# Mutating a minibinder against an ACT domain-containing protein

The target is an ACT domain-containing protein from Actinomycetota.

Target sequence: MPVQQLTVFLENQTGRLAEVTRILKEADINLKGFSTTEARDYGILRLIVSNTETARMKLKEAGFTTHIADAICIKVEDKPGELYKILELLAGEKINIDYIYVIADTRLVLSVSDIEKTESILKKNGAALC

Starting minibinder: MKGYTKEELLKILAERIESEYKGAKVKYKDEEGLEIVVYIPEGISKREIFNRVAEFLVDNDLWKDTSAIRVRPKSEEN

The two are predicted to dock like this:
């Protein structure tokens, strides 16, 4: 099953990241992982959280713009070549990866254009989906 | 919005921002990704403008094509 990724748009990151994490804390939402982009005049914060819809609602109430999208989560052993094997498989199947980042417990979050096809390929080839 | 091109959507965004926020000016270009700059007079919230633009981009599936959203003082518009 794909995971839900919550994207939060930030006009700047100084102070905004702290505000976002405070809101998650007050809502008793566990932050399982995140990724930020570097931007001069705006930022994108991608979150994997324990309760995506509650996080979305609380952040929207606080005046943040958000977006929820499906992404793929895989667990990769922390050994040389394990990530390469997965990426080579997806390249061979012509799967485009828009972005990828690491989260807790040696898991990777991948944004792809075709979630269902990518999950099928990964399952068929024995990848550990989260 | 159904049936609109990216250029039409950007014109709509500009019209909405400029009508809602007196004195604001929207400029955009789409060369190596969409870049949007909003020049605002003193007294208009940068955060409010940023979020209005971001919401429009999300609602119209344009945020993935967007490489920059900048909100700058009106004095910097040359």
């Amino acid at each position: 099953m794909p995971v839900q990724q919550l994207t939060v748009f930030l006009e700047n990151q100084t102070g905004r990241l702290a505000e976002v994490t405070r809101i998650l804390k007050e809502a008793d939402i566990n932050l399982k992982g995140f990724s930020t982009t570097e931007a001069r005049d705006y930022g994108i914060l991608r979150l994997i959280v324990s309760n995506t819809e509650t996080a979305r609602m609380k952040l929207k109430e606080a005046g943040f713009t958000t977006h929820i999208a499906d992404a793929i989560c895989i667990k990769v052993e922390d050994k040389p070549g394990e990530l390469y094997k997965i990426l080579e498989l997806l390249a061979g199947e012509k799967i485009n990866i828009d972005y990828i980042y690491v989260i807790a417990d040696t898991r990777l979050v991948l944004s792809v254009s075709d979630i269902e096809k990518t999950e099928s390929i990964l399952k068929k080839n024995g990848a550990a989906l989260c | 919005m159904k049936g609109y091109t990216k250029e039409e959507l950007l014109k709509i965004l500009a019209e909405r921002i400029e009508s809602e926020y007196k004195g604001a000016k929207v400029k955009y270009k789409d060369e190596e990704g969409l870049e949007i700059v909003v020049y605002i007079p003193e007294g208009i919230s940068k955060r409010e403008i940023f979020n209005r633009v971001a919401e429009f981009l999300v609602d119209n599936d344009l945020w993935k094509d967007t490489s920059a959203i900048r909100v700058r003082p009106k004095s910097e518009e040359n």

Every structure and outcome here comes from computation, with nothing measured at the bench.

## The binder's second helix

Q: What happens with serine in place of the binder's Asn51?

A: The mutant ranks worse, so the starting design remains the template, the best design so far and the one that receives the next mutation. Asn51, in the second helix, forms hydrogen bonds with target Thr65 and the backbone of target Gly63. Serine may be too short to reach these partners, although the mutant cannot be placed reliably enough to tell.

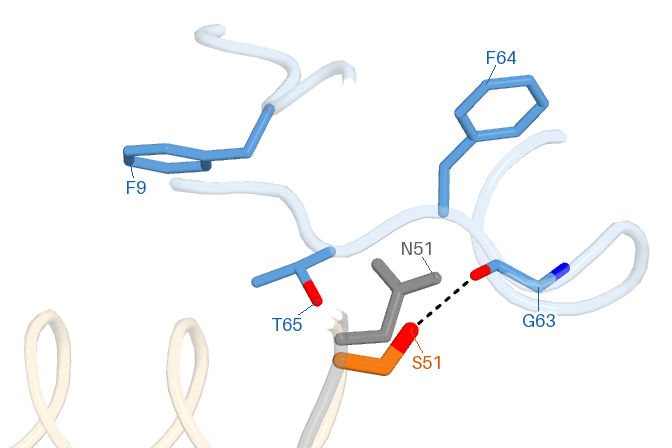
Serine (orange) in place of Asn51 (gray), with target Phe9, Gly63, Phe64 and Thr65 in blue. Throughout, dashed lines are the polar contacts of just the one model drawn; the text follows the consensus of the predictions, so the two can differ.

Q: One turn earlier, what about phenylalanine in place of Arg47?

A: The modelled interface improves greatly, and this mutant becomes the template. Arginine forms salt bridges with target Glu11 and Glu19, but sits near the like charge of target Arg16. Phenylalanine instead lies against target Arg16, Gly63 and Phe64, and binder Asn51 also gains contact with Phe64. Relief from repulsion and a broad packing surface probably outweigh the lost salt bridges.

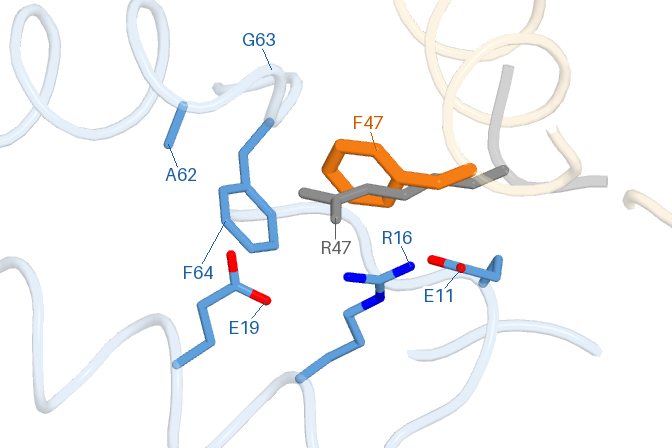
Phenylalanine in place of Arg47, among target Glu11, Arg16, Glu19, Gly63 and Phe64.

Q: How does the helix fare with histidine in place of Ala54?

A: This mutant ranks far worse and is dropped. Alanine rests against target Thr65, whereas histidine leaves the complex without a trustworthy arrangement. A rigid, polar ring may fit poorly here, but no contacts are available to confirm that.

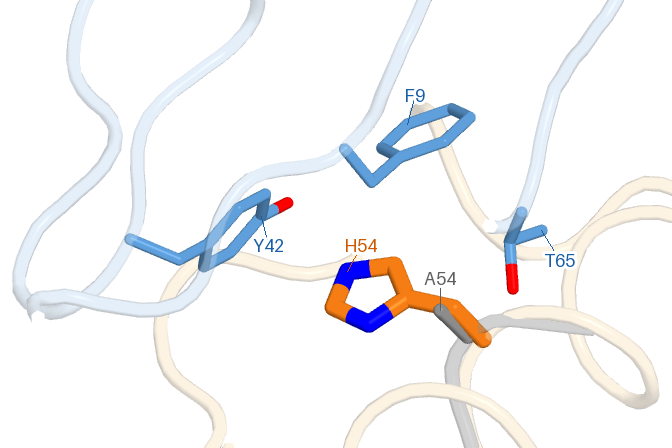
Histidine in place of Ala54, near target Phe9, Tyr42 and Thr65.

Q: What follows from arginine in place of Phe50, together with glutamate in place of Ser67 in the loop after the helix?

A: The modelled interface deteriorates sharply, and neither mutation is kept. Phe50 nestles among target Phe9, Leu10, Glu11 and Tyr42, while Ser67 bonds to target Asp41 backbone to backbone. The mutant's placement is uncertain. A charge in that largely hydrophobic patch is the likelier problem, though the pair cannot be separated here.

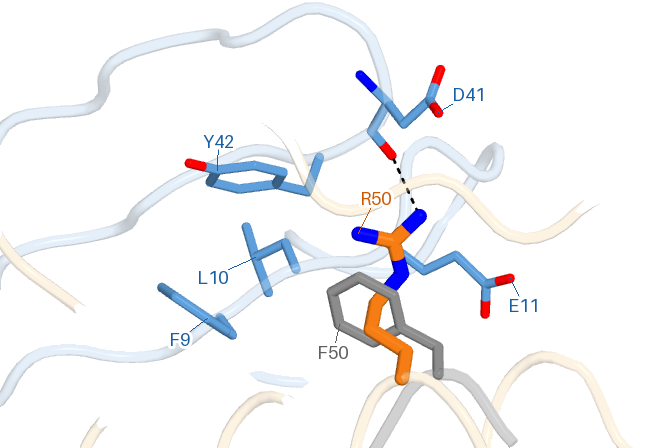
Arginine in place of Phe50, with target Phe9, Leu10, Glu11 and Tyr42.

Q: And if glutamate in place of Ser67 comes with methionine in place of Ala54?

A: The pair ranks better, and both mutations enter the template. Where alanine reaches only target Thr65, methionine also meets Phe9 and Tyr42; its flexible, nonpolar chain suits the space beside aromatic rings. Glu67 retains serine's backbone bond to target Asp41, while binder Trp63 loses contact with target Ile44. The added packing plausibly explains the gain, but methionine is not tested alone.

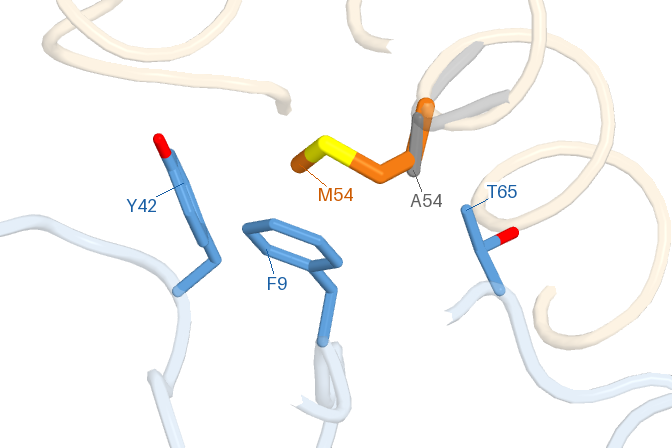
Methionine in place of Ala54, beside target Phe9, Tyr42 and Thr65.

Q: What do threonine in place of Phe47 and leucine in place of Glu55 do?

A: They rank far worse, leaving the template as it is. Threonine forms hydrogen bonds with target Glu11 and Gln13 but gives up the ring's contacts with Arg16, Gly63 and Phe64. Leucine only grazes target Thr65, as glutamate does. The new polar bonds seem a poor exchange for the lost packing.

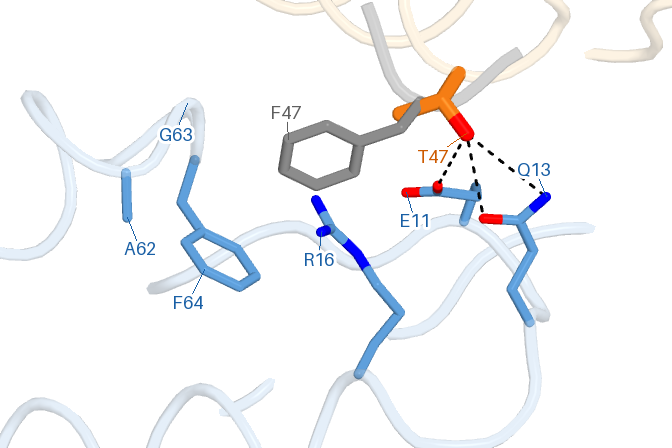
Threonine in place of Phe47, with target Glu11, Gln13, Arg16 and Phe64.

## The helix and the loops

Q: Suppose we put tryptophan in place of Met54 and glutamine in place of Trp63?

A: The modelled interface deteriorates badly, and the template stands. Trp54 meets the same target residues as methionine, but Gln63 hardly reaches target Phe9, which Trp63 lies against. The binder loop also loses backbone hydrogen bonds to target Arg40 and Asp41. Excess bulk at 54, the missing ring at 63, or both could be displacing it.

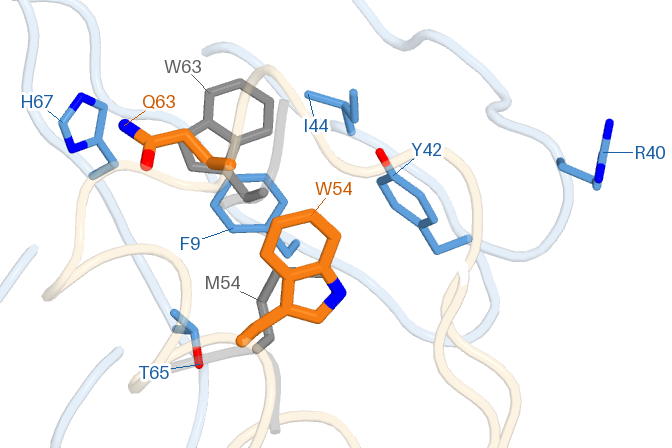
Tryptophan in place of Met54 and glutamine in place of Trp63, near target Phe9, Arg40, Tyr42, Thr65 and His67.

Q: How do tyrosine in place of Asn51 and leucine in place of Thr66 compare with the template?

A: The mutant ranks far worse and is set aside. Tyrosine bonds to the target backbone at Phe9 and Glu11, whereas asparagine does so at Gly63 and Thr65. Leucine adds packing against target Tyr42, but the loop's backbone bonds to target Arg40 and Asp41 disappear. Arg40 gains a salt bridge with binder Glu35, yet also lies near the like charge of binder Arg70. The new contacts may come at the price of a shifted fit.

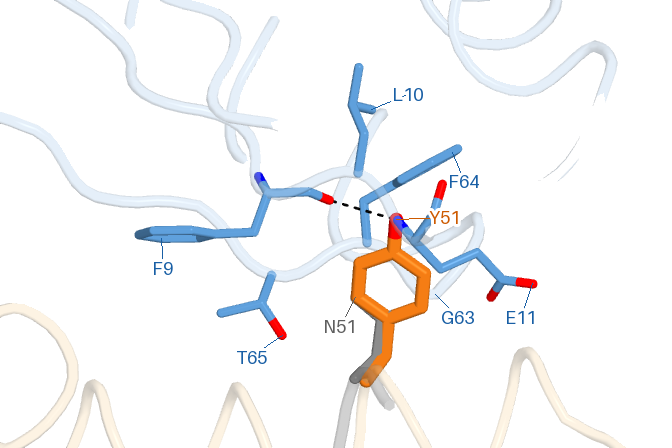
Tyrosine in place of Asn51, among target Phe9, Glu11, Gly63, Phe64 and Thr65.

Q: What of arginine in place of Phe50, this time with glutamine in place of Lys64?

A: Again the ranking is far worse, and the pair is discarded. No dependable complex emerges. Lys64 bonds to target Arg40 through its backbone, which glutamine could also do, so suspicion falls on removing the ring that lies against target Phe9 and Tyr42.

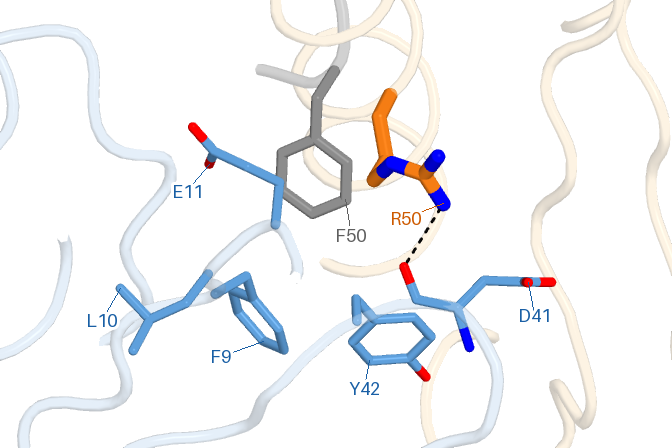
Arginine in place of Phe50, near target Phe9, Leu10, Asp41 and Tyr42.

Q: At the binder's amino terminus, what is the effect of leucine in place of Met1?

A: The ranking is essentially unchanged, and the template keeps methionine. Neither residue makes a lasting contact with the target, which is consistent with a neutral result.

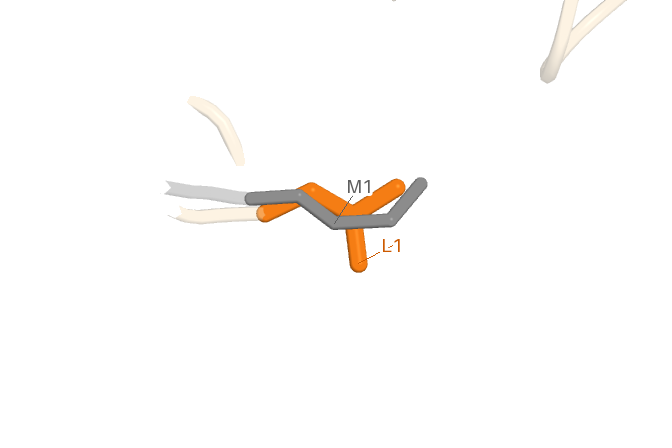
Leucine in place of Met1, with no target residue near enough to draw.

Q: Where does a mutant land with glutamine in place of both Phe50 and Glu67?

A: It ranks far worse and is not retained. Its position on the target is unresolved. Glutamine could in principle preserve the backbone bond from 67 to target Asp41, but cannot reproduce Phe50's aromatic surface against target Phe9 and Tyr42. Since glutamine is neutral, the trouble at 50 appears to go beyond arginine's charge.

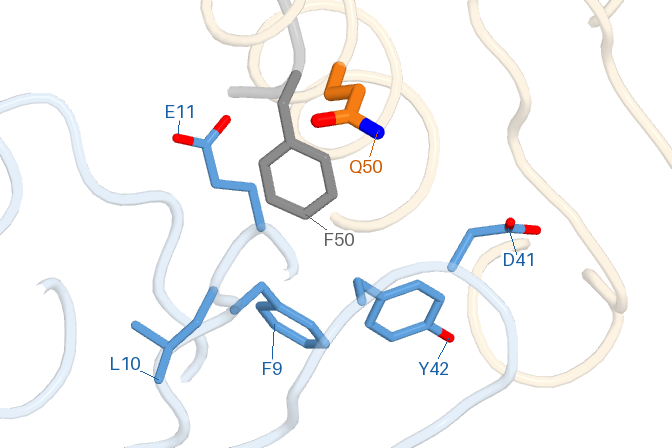
Glutamine in place of Phe50, beside target Phe9, Leu10, Glu11 and Tyr42.

Q: What results from serine in place of Asn51 plus isoleucine in place of Trp63?

A: The modelled interface deteriorates steeply, so the template holds. Asn51's hydrogen bonds to target Gly63 and Thr65 are at stake, as is Trp63's contact with target Phe9, but the mutant's structure is too uncertain to show what survives. Serine alone already ranks worse in the starting design and probably contributes here.

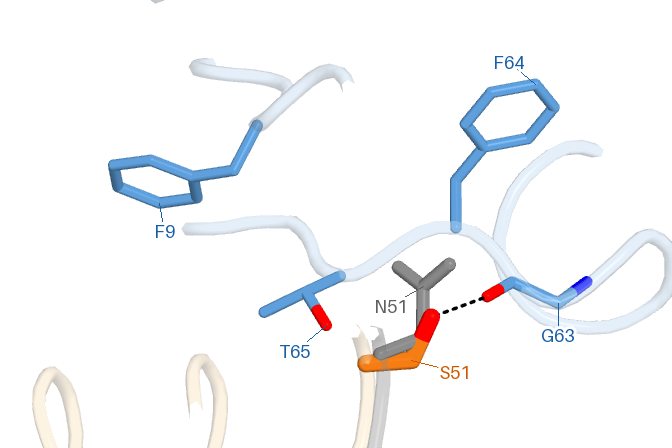
Serine in place of Asn51, with target Phe9, Gly63, Phe64 and Thr65.

Q: And glutamine in place of Asn51, paired with arginine in place of Glu67?

A: This one ranks worse and is left behind. Glutamine still bonds to target Thr65, but its longer side chain trades the target backbone at Gly63 for that at Phe9. Arg67 keeps the backbone bond to target Asp41. Asparagine's reach may suit the site more closely, though the charge reversal at 67 could also matter.

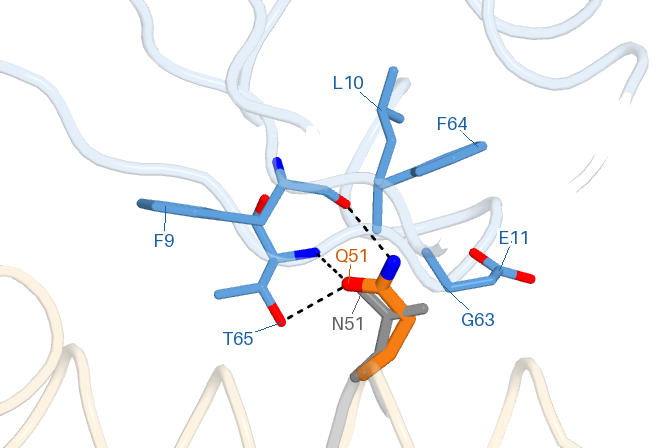
Glutamine in place of Asn51, near target Phe9, Gly63, Phe64 and Thr65.

## The third strand, the loop and the helix

Q: What changes with methionine in place of Lys64 and asparagine in place of Ile69, in the binder's third strand?

A: The mutant ranks about level with the template, which stays. Met64 preserves the backbone bond to target Arg40. Ile69 leans on target Tyr42, while asparagine only brushes Tyr42 and Asp41. Unless the two effects cancel, neither original side chain seems to contribute much.

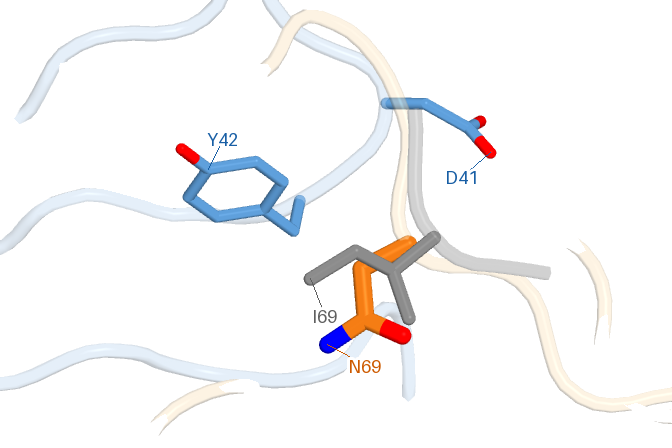
Asparagine in place of Ile69, beside target Asp41 and Tyr42.

Q: What if the helix carries arginine in place of Phe47 and alanine in place of Met54?

A: The ranking is far worse, so Phe47 and Met54 remain. Arginine recovers its salt bridges to target Glu11 and Glu19, along with its closeness to the positive Arg16, and loses contact with Gly63 and Phe64. Alanine no longer reaches target Phe9 or Tyr42. This double reversal supports the earlier reading that packing matters, without apportioning the loss.

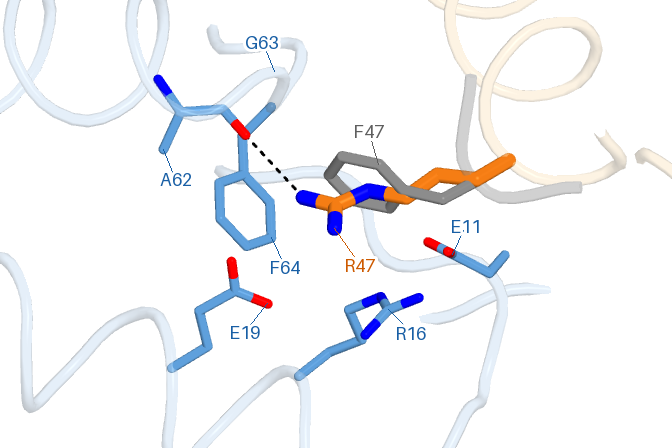
Arginine in place of Phe47, among target Glu11, Arg16, Glu19, Ala62 and Phe64.

Q: How does leucine in place of Phe47 perform on its own?

A: The modelled interface deteriorates greatly, and phenylalanine stays. Leucine still touches target Glu11 and Arg16 but misses Gly63 and Phe64, and binder Asn51 loses its own contact with Phe64. Being uncharged and hydrophobic is apparently not enough; the reach and flat face of the ring seem to count.

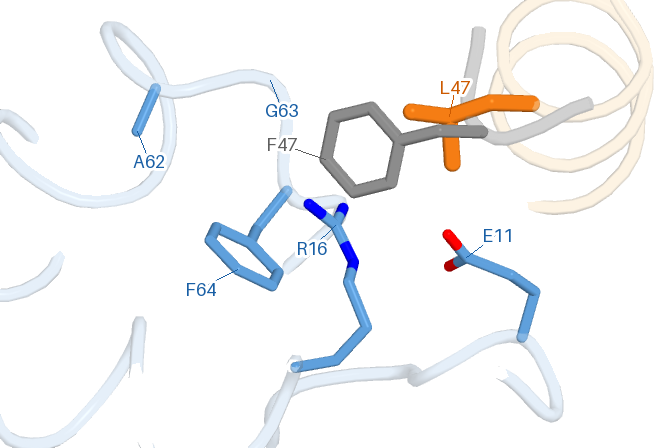
Leucine in place of Phe47, with target Glu11, Arg16, Gly63 and Phe64.

Q: In the loop, what comes of lysine in place of Trp63 and proline in place of Glu67?

A: The pair ranks worse and is not carried forward. Lysine lies along target Phe9 and His67 but lacks Trp63's backbone bonds to target Arg40 and Tyr42. Proline, which has no amide hydrogen, loses the bond to target Asp41 and gains one to Tyr42. Binder Lys64 and Thr66 also shed backbone bonds, suggesting that one or both mutations reshape the loop.

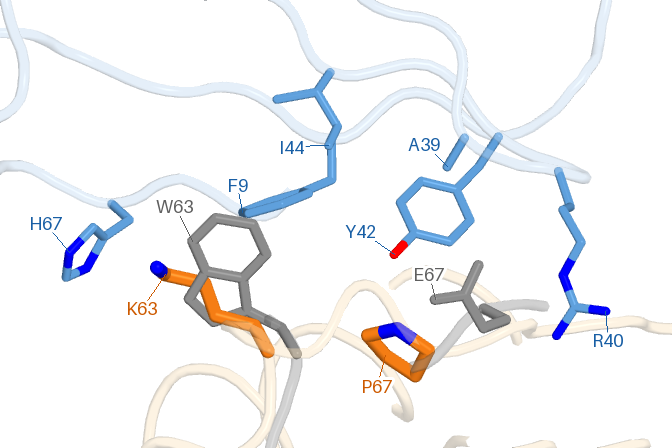
Lysine in place of Trp63 and proline in place of Glu67, near target Phe9, Arg40, Tyr42 and His67.

Q: What happens with aspartate in place of Glu55 and asparagine in place of Ile69?

A: The modelled interface improves, and both mutations join the template. Glu55 only skims target Thr65, whereas the shorter aspartate sits against it and forms a hydrogen bond. Asn69 again gives up isoleucine's packing against target Tyr42. Because Asn69 also appears in a neutral pair, Asp55 is the likelier source of the gain, although neither is tested alone.

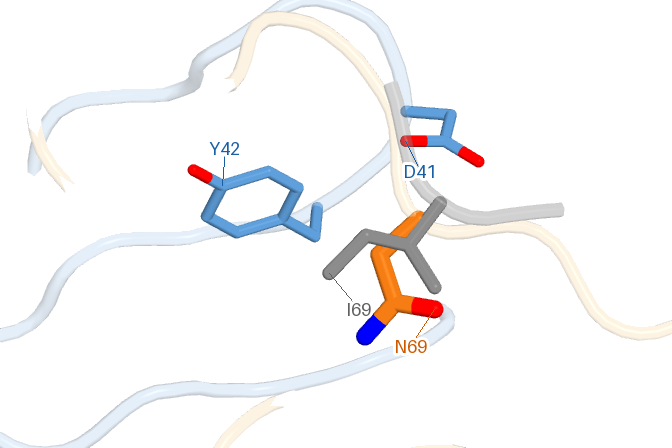
Asparagine in place of Ile69, with target Asp41 and Tyr42.

## The whole interface

That last mutant is the best design overall. It ranks far better than the start, has a confidently predicted interface, and carries the new residues Phe47, Met54, Asp55, Glu67 and Asn69.

Final sequence: MKGYTKEELLKILAERIESEYKGAKVKYKDEEGLEIVVYIPEGISKFEIFNRVMDFLVDNDLWKDTEANRVRPKSEEN

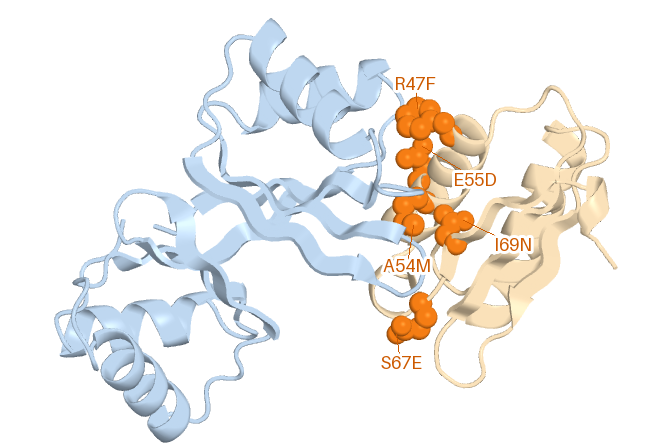
The final complex, with the target pale blue, the binder pale orange and the side chains that differ from the start as orange spheres.

The predictions favor a binder helix that combines broad nonpolar packing with short polar side chains. At binder position 47 they prefer phenylalanine, lying across target Arg16, Gly63 and Phe64, to arginine, threonine or leucine. At 50 they favor phenylalanine against target Phe9, Leu10, Glu11 and Tyr42; every mutant with arginine or glutamine there ranks far worse, though each carries a second mutation. At 54, flexible methionine appears to suit target Phe9, Tyr42 and Thr65 better than small alanine or the rigid rings of histidine and tryptophan.

Around target Thr65, length seems to matter. The models favor asparagine at binder position 51 over serine, glutamine or tyrosine, and probably aspartate over glutamate at 55. Binder Val58, never varied, adds nonpolar contact with target Phe9, Thr65 and His67.

Beyond the helix, the predictions favor keeping binder Trp63 against target Phe9, with a loop whose backbone can bond to the target between Arg40 and Tyr42. Salt bridges from binder Glu35 to target Arg40 and from binder Arg70 to target Asp41 are present but untested, while binder positions 1, 64 and 69 look tolerant. The changes to avoid, by these predictions, are trading the interface's aromatic rings for polar side chains, altering the reach of Asn51, and disturbing the loop's backbone hydrogen bonds.